Engineer: The target is a TIGR03086 family metal-binding protein from Actinomycetes.

Target sequence: MSDTIFDLGPQTRAVARLAERVRDDQLAAATPCPDYPVRAMLGHLIGLSVAFRDAARKNLGATTDTSPNSHLPDIGPGWREQLPQVLDDLAEAWRDPAAWTGMTRAGGVDLPGRVAAAVAADELVIHGWDLARATGLPYEPDPGALEASYGFLRAAADPS

Starting minibinder: MTEEEFKEALEKFKKEKYSRKEKIKIAIELLRALEEMEEEGSENVYDLMIELMSQSPELIWDYVKVALEK

A model of the two together, with the target as the first chain:
């Protein structure tokens, strides 16, 4: 597990740029994630952004207790304004060094702040790709977020 | 495992029906294979990692639980 603090900002902006360019006639399109059309993936990104923002702030409650498997997410009528705002809030919350220390909670799981940050990067990188592939939009994940994502997944797979 | 063998395993993972417990077990095995492939000089490990982990939102969270039990 990397102990390097990184900035989620570039990756949240990459996802926001993708979402901005999604057309309404694409919302029902399939993504590489089975059973998740584009609209479900956008809803998932909103939900995870709220949850990891609250995790960074140590503001624990319903948003950090909710398992992503509890229902198929969806978007509301204001999603085009909501998603870039919650992505910005997420990035800003993780710029606080206090977010990276101690214990927090996300997805109903207690975890260290540094781990939560890596999982947030993982979610944004992977599901940004799902969105890009479903819409045909160009996508280059932020190298820092990509490294944090792969580093977390590799470390957790290690049998030691 | 070779990159070709990995891609065959990944296509099987995408197309076959697996229980949630089977999916996380297979995903962990494939992630270990990616690390070995990277050590052997494979250049596509990030793209393959992303495609693997995109197979459901619960894979990331099941993986988190496994990681925390260590």
């Amino acid at each position: 597990m990397s102990d390097t603090i990184f900035d989620l900002g570039p990756q949240t902006r990459a996802v926001a740029r993708l979402a901005e360019r999604v057309r309404d006639d694409q919302l029902a399109a399939a993504t590489p994630c089975p059973d998740y059309p584009v609209r479900a993936m956008l809803g998932h990104l909103i939900g995870l952004s709220v949850a990891f923002r609250d995790a960074a702030r140590k503001n624990l409650g319903a948003t950090t207790d909710t398992s992503p498997n509890s229902h198929l997410p969806d978007i509301g009528p204001g999603w085009r304004e909501q998603l870039p705002q919650v992505l910005d809030d997420l990035a800003e919350a993780w710029r606080d060094p206090a977010a990276w220390t101690g214990m927090t909670r996300a997805g109903g799981v207690d975890l260290p702040g540094r781990v939560a940050a890596a999982v947030a990067a993982d979610e944004l990188v992977i599901h940004g790709w799902d969105l890009a592939r479903a819409t045909g939009l160009p996508y280059e994940p932020d190298p820092g977020a990509l490294e944090a994502s792969y580093g977390f997944l590799r470390a957790a797979a290690d049998p030691s | 495992m070779t990159e070709e063998e990995f891609k065959e395993a990944l296509e099987k993972f995408k197309k076959e029906k697996y229980s949630r417990k089977e999916k996380i077990k297979i995903a962990i095995e494939l992630l270990r294979a990616l690390e070995e492939m990277e050590e052997e000089g494979s250049e596509n490990v990030y793209d393959l990692m992303i495609e693997l982990m995109s197979q459901s939102p619960e894979l990331i969270w099941d993986y988190v639980k496994v990681a925390l039990e260590k």

Analyst: All structures and binding outcomes here are predictions from modelling, and none is a measurement.

Engineer: The first candidate is Ser54Tyr, in the binder's third helix. How does it fare?

Analyst: Predicted affinity falls sharply. Ser54 lies against the target's Trp129, and with tyrosine there the complex cannot be modelled reliably. The ring may be too large for the space. The starting design remains the incumbent.

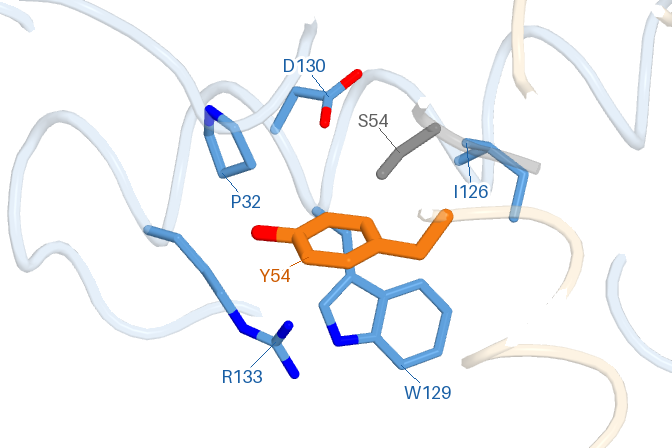
Ser54Tyr near the target's Trp129 and Asp130, with the old side chain gray, the new one orange and target residues blue. Throughout, dashed lines are the polar contacts of just the one model drawn; only those that persist from model to model count as bonds in the text.

Engineer: What about Glu38Leu, in the second helix?

Analyst: It is a far poorer predicted binder. Glu38 hydrogen-bonds to the target's Tyr150 and forms a salt bridge with its Arg154. Leucine still touches Tyr150 but can make neither polar interaction, which probably explains the loss.

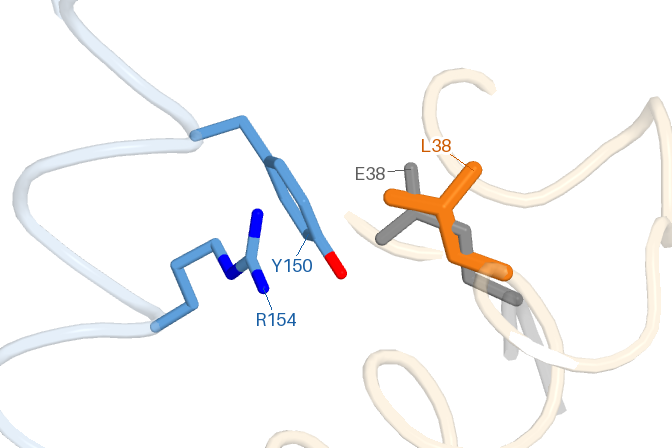
Glu38Leu beside the target's Tyr150 and Arg154.

Engineer: And Ser54Phe?

Analyst: That ranks far worse. Phenylalanine reaches the target's Pro32 as well as Trp129, but the binder's Glu51 loses Trp129 and its Pro57 loses the target's Tyr36. The ring seems to make room by displacing its neighbours.

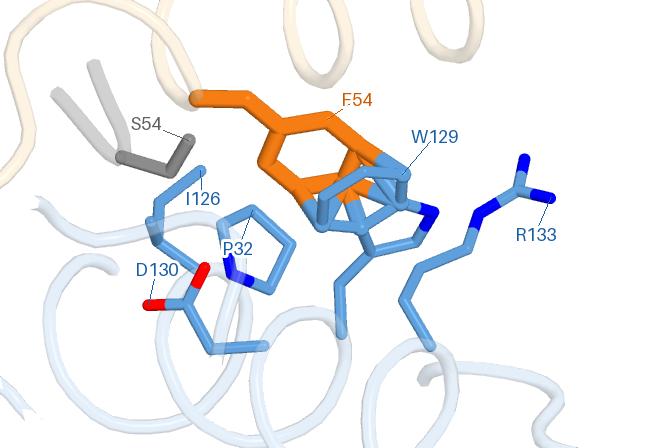
Ser54Phe with the target's Pro32, Trp129 and Asp130.

Engineer: How does Leu31Asn + Arg32Gln + Glu38Leu + Ser54Gly do?

Analyst: The combination is expected to reduce affinity. Asn31 only grazes the target's Leu153, where leucine made a hydrophobic contact. Gln32 keeps the hydrogen bond to the target's Ala157 backbone but gives up arginine's contact with Pro159. Leu38 again lacks its polar bonds, and Gly54 hardly meets Trp129. Glu38Leu is harmful alone, but the others' shares cannot be separated.

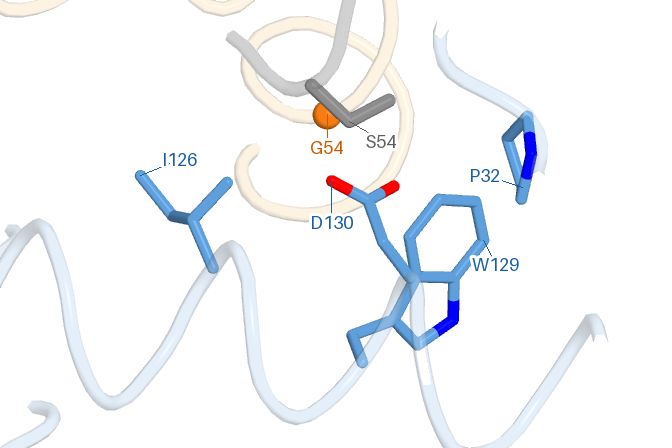
Ser54Gly near the target's Pro32, Ile126, Trp129 and Asp130.

Engineer: Next is Ile24Val, in the second helix.

Analyst: Predicted affinity rises, and this becomes the incumbent. Neither side chain has a lasting contact with the target. Elsewhere, the binder's Pro57 and Glu58 pick up the target's Pro68. The smaller residue might let the helices settle differently, but the contacts give no direct explanation.

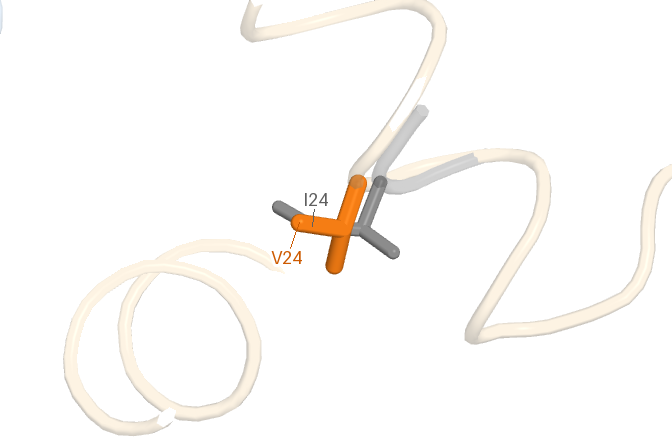
Ile24Val, with no target residue close enough to be drawn.

Engineer: With Val24 in place, what does Ser54Trp do?

Analyst: It is expected to reduce affinity greatly. Tryptophan touches the target's Pro32, Trp129 and Arg133 and hydrogen-bonds to Asp130. Meanwhile the binder's Ile50, Glu51 and Pro57 lose the target's Val125, Trp129 and Tyr36, respectively. All three aromatics fare badly here, suggesting that bulk disturbs the surrounding fit even when it adds contacts.

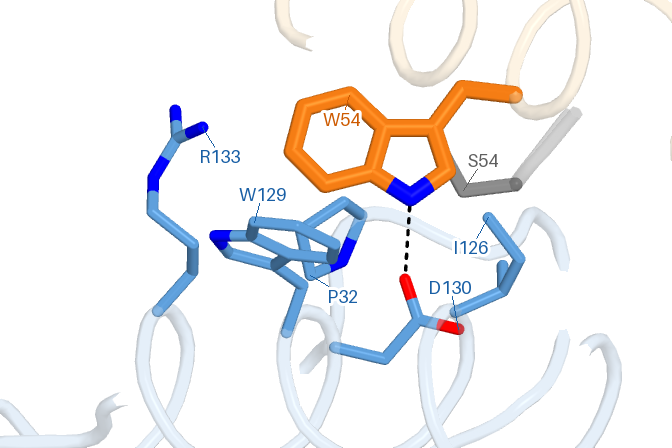
Ser54Trp among the target's Pro32, Trp129, Asp130 and Arg133.

Engineer: What of Met49Phe, in the third helix?

Analyst: Predicted affinity is about the same. Phenylalanine keeps methionine's contacts with the target's Tyr150 and Leu153 and adds Leu146 and Ser149, while the binder's Pro57 loses the target's Tyr36 and Pro68. This largely hydrophobic patch apparently accepts a ring without rewarding it, so Met49 stays.

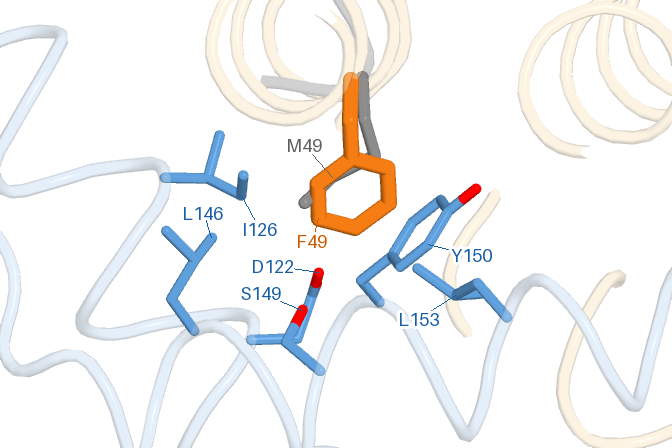
Met49Phe against the target's Leu146, Ser149, Tyr150 and Leu153.

Engineer: How about Leu34Ile + Val45Asp + Pro57Lys + Tyr63Ala?

Analyst: This candidate ranks far worse, and no dependable bound structure emerges. In the incumbent, Leu34 skims the target's Tyr150, Val45 rests against it, and Pro57 meets the target's Cys33, Tyr36 and Pro68. Tyr63 hydrogen-bonds to the target's backbone at Leu153 and Ala157. Putting charges into nonpolar contacts and removing that ring could each hurt, but no single cause is isolated.

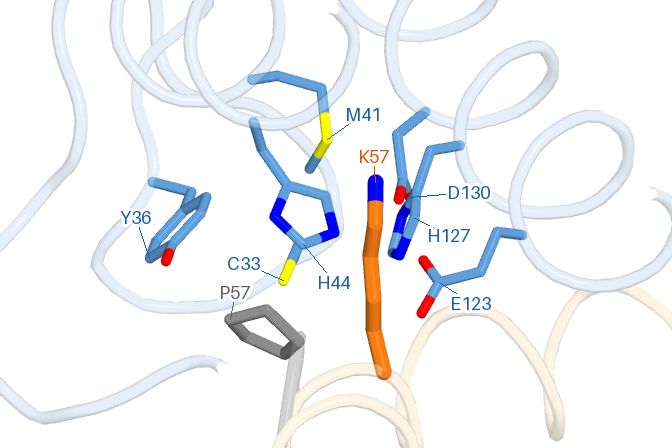
Pro57Lys laid onto the earlier design's pose, near the target's Cys33, Tyr36, His44 and His127.

Engineer: And Gln55Met, in the third helix?

Analyst: It is a better predicted binder and takes over as the incumbent. Both side chains only brush the target's Pro34, so the benefit may be indirect. The binder's Ser54 gains a hydrogen bond to the target's Asp130, and its Ile60 gains contacts with Asp122 and His127, although some contacts with the target's Pro68 and Phe52 disappear.

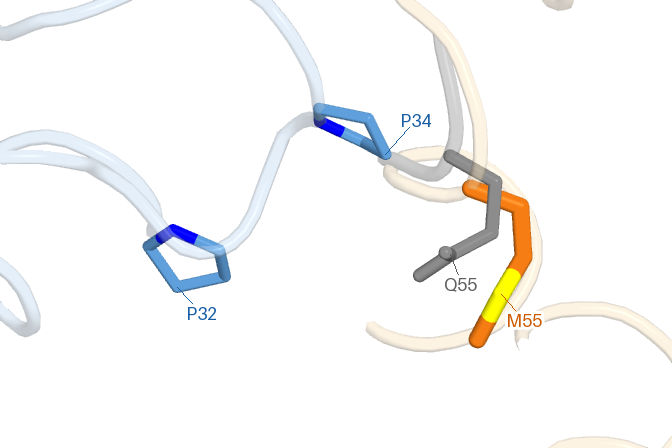
Gln55Met near the target's Pro32 and Pro34.

Engineer: What happens with Pro57Val, in the loop before the fourth helix?

Analyst: Predicted affinity falls. Valine still touches the target's Cys33 and Tyr36, but the backbone hydrogen bond to its Asn69 is gone, and the binder's Met49 and Ile50 lose the target's Ile126. Proline's rigidity probably holds this turn in a shape that positions the adjoining helices.

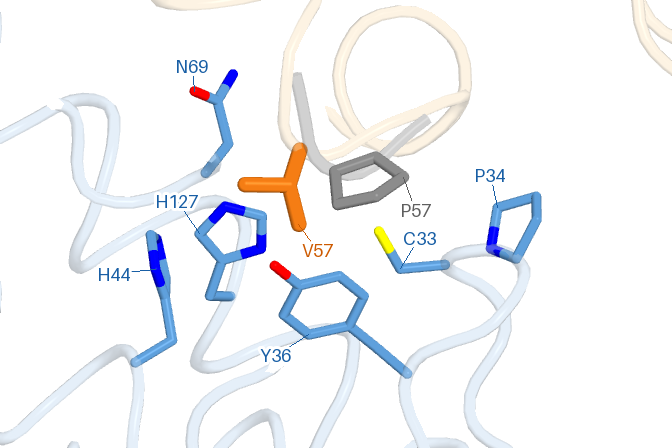
Pro57Val with the target's Cys33, Tyr36 and Asn69.

Engineer: What about the charge reversal Glu35Lys, in the second helix?

Analyst: It ranks about level with the incumbent and is not kept. Like glutamate, lysine lies along the target's Arg154, and it adds a salt bridge to Asp158. With both charges nearby on the target, attraction to one may offset repulsion from the other.

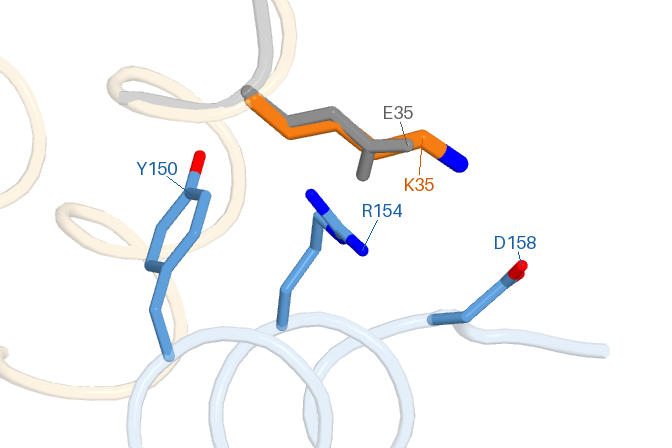
Glu35Lys near the target's Tyr150, Arg154 and Asp158.

Engineer: And Tyr63Leu, in the fourth helix?

Analyst: Predicted affinity hardly moves. Leucine gives up tyrosine's hydrogen bonds to the target backbone and only lightly touches Phe152, Leu153 and Ala156. The binder's Leu31 and Ala67 gain contacts with the target's Ala157 and Ala156, respectively, perhaps compensating. Those hydrogen bonds look dispensable, though the incumbent keeps Tyr63.

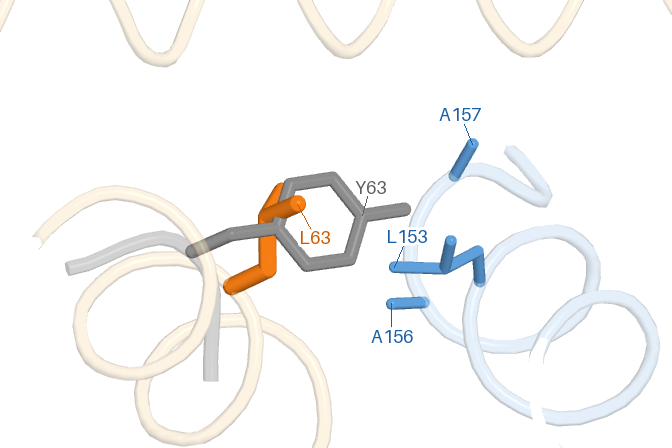
Tyr63Leu beside the target's Leu153, Ala156 and Ala157.

Engineer: How does Glu35Arg + Ile50Val + Glu58Lys + Tyr63Ser compare?

Analyst: It is a much poorer predicted binder, with no trustworthy model of the complex. The replacements reverse charges beside the target's Arg154 and Asn69, trim a side chain that meets its Val125, Ile126 and Trp129, and remove the ring against its Leu153. Both candidates with a small residue at binder position 63 rank far worse, but each carries other changes, so that is only a clue.

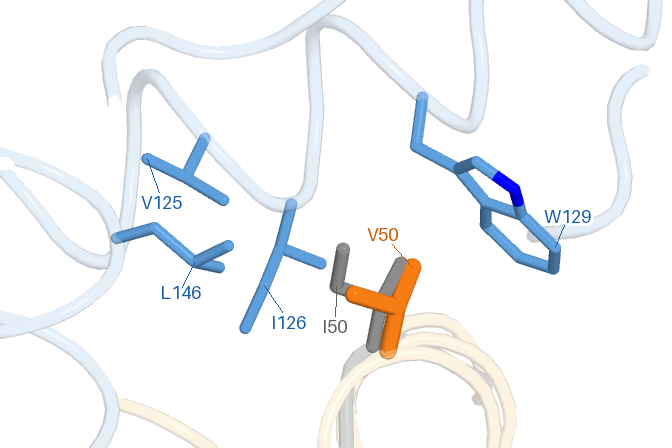
Ile50Val with the target's Val125, Ile126, Trp129 and Leu146.

Engineer: What about Met55Gln + Ile60Val + Tyr63Leu + Ala67Leu?

Analyst: Together they are expected to enhance affinity, and all are carried into the new incumbent. The restored Gln55 hydrogen-bonds to the target's Pro32 backbone. Val60 meets the target's Phe152, whereas isoleucine lay against Asp122, Glu123, Ile126 and His127. Leu63 rests on the target's Ala156, and Leu67 covers Phe152, Ala155 and Ala156, a patch that alanine scarcely reached.

Better hydrophobic coverage there is a plausible reason, though no one replacement can take the credit. The gain comes despite the binder's Glu38 losing its salt bridge to the target's Arg154.

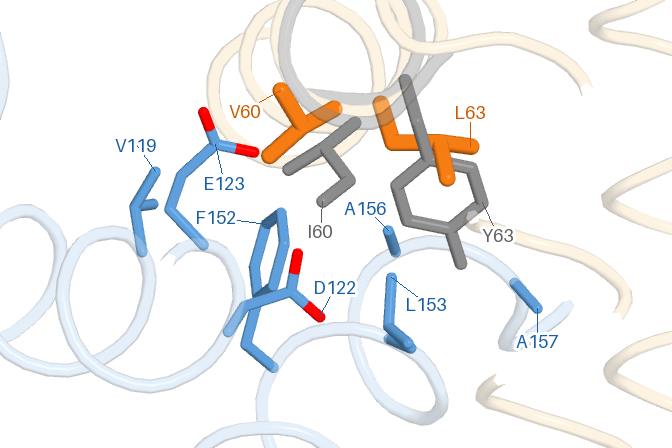
Ile60Val + Tyr63Leu near the target's Asp122, Glu123, Phe152 and Ala156.

Engineer: What does Trp61Val do, in the same helix?

Analyst: It leaves predicted affinity roughly unchanged. Tryptophan spans the target's Phe52, Pro68, Ala106, Gly107, Val109 and Val119, while valine holds no consistent contact. The binder's Val60, Lys65 and Lys70 gain contacts, but these do not clearly explain why losing so much surface costs so little. Trp61 stays.

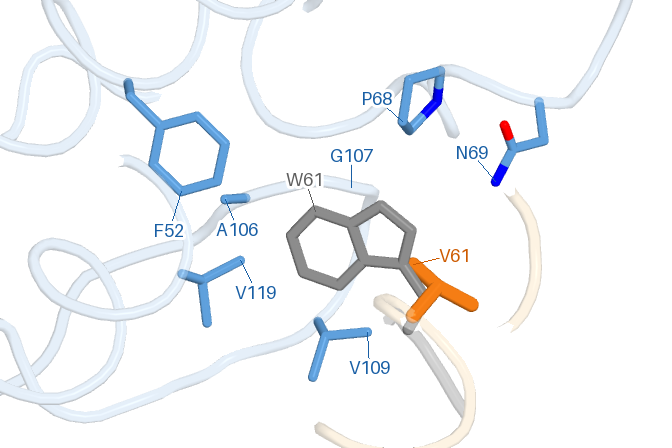
Trp61Val with the target's Phe52, Pro68, Ala106, Gly107, Val109 and Val119.

Engineer: And Glu51Trp, in the third helix?

Analyst: Predicted affinity drops steeply. Glutamate lies against the target's Trp129, and tryptophan fails to keep that contact. Farther away, the binder's Glu38 and Tyr46 both lose the target's Tyr150, including Glu38's hydrogen bond. That suggests a wider shift in how the binder sits.

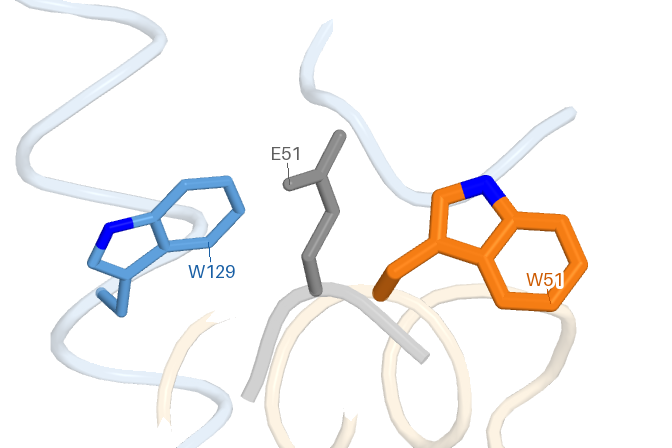
Glu51Trp beside the target's Trp129.

Engineer: How does Ile50Val do alone?

Analyst: It ranks about the same, so Ile50 is retained. Valine keeps the target's Trp129 but no longer reaches Val125 or Ile126, while the binder's Ser54 gains a hydrogen bond to the target's Cys33 backbone. This tolerance makes Ile50Val an unlikely sole cause of the large drop in its earlier combination, though the background differs.

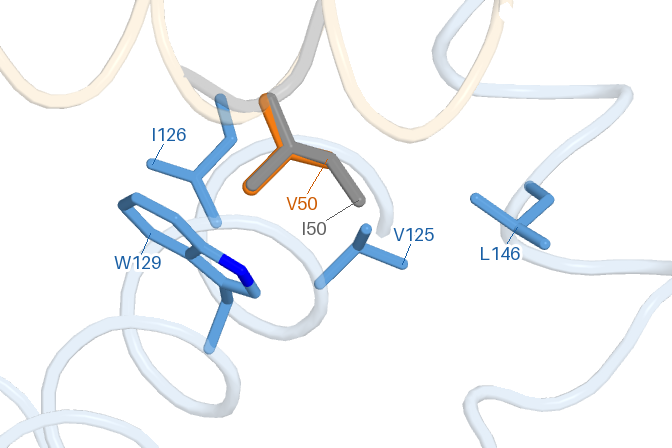
Ile50Val near the target's Val125, Ile126 and Trp129.

Engineer: And Leu68Val, in the fourth helix?

Analyst: There is no clear change in predicted affinity, and the incumbent stands. Either side chain touches the target's Leu111. The binder's Val64 and Lys65 gain the target's Val109, while its Trp61 loses Val119. A smaller hydrophobic residue appears sufficient here.

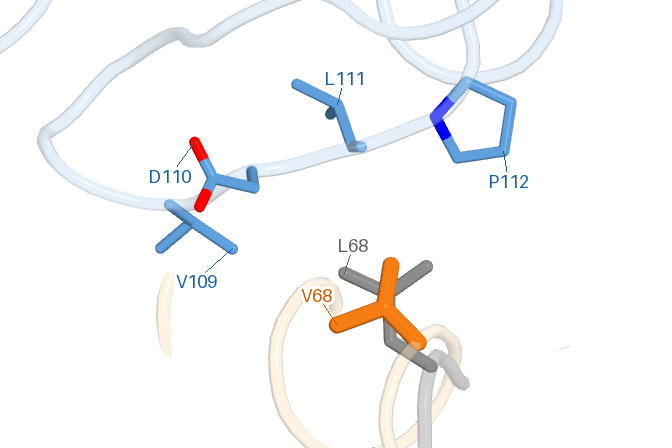
Leu68Val beside the target's Val109, Leu111 and Pro112.

Engineer: Which design is best overall?

Analyst: The one carrying Ile24Val + Ile60Val + Tyr63Leu + Ala67Leu, with position 55 back to its original glutamine. It is a far better predicted binder than the start, and its interface is modelled with confidence.

Final sequence: MTEEEFKEALEKFKKEKYSRKEKVKIAIELLRALEEMEEEGSENVYDLMIELMSQSPELVWDLVKVLLEK

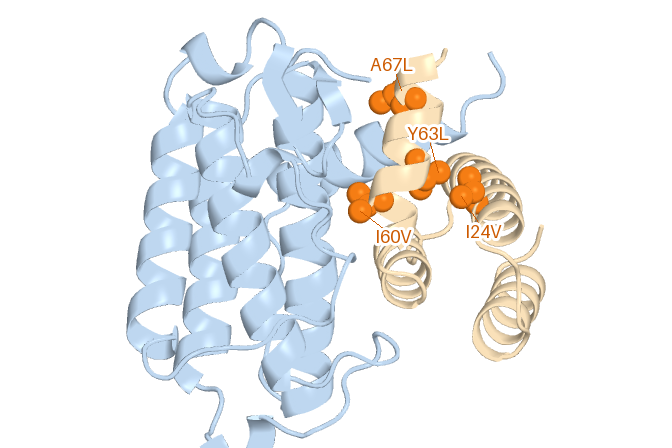
The final complex, with the target pale blue, the binder pale orange and the side chains that differ from the start as orange spheres.

Engineer: What does this target want from a binder?

Analyst: The predictions favor hydrophobic coverage of the target helix running from Leu146 to Ala157. The binder's Leu31, Val45, Tyr46, Met49 and Met53 supply part of it, and Val60, Leu63, Val64 and Leu67 cover Phe152 and Ala156. Polar anchors accompany them, notably Glu38 bonding to the target's Tyr150 and Arg32 to its Ala157 backbone.

Around the target's Trp129, the predictions favor an aliphatic residue at binder position 50, glutamate at 51 and a small serine at 54, with proline at 57 shaping the turn. Binder positions 35, 49, 61 and 68 tolerate the single replacements tried, without gain. They argue against aromatics at 54, tryptophan at 51, leucine at 38 and valine at 57, and, less certainly, against small residues at 63 or charges at 45 and 57.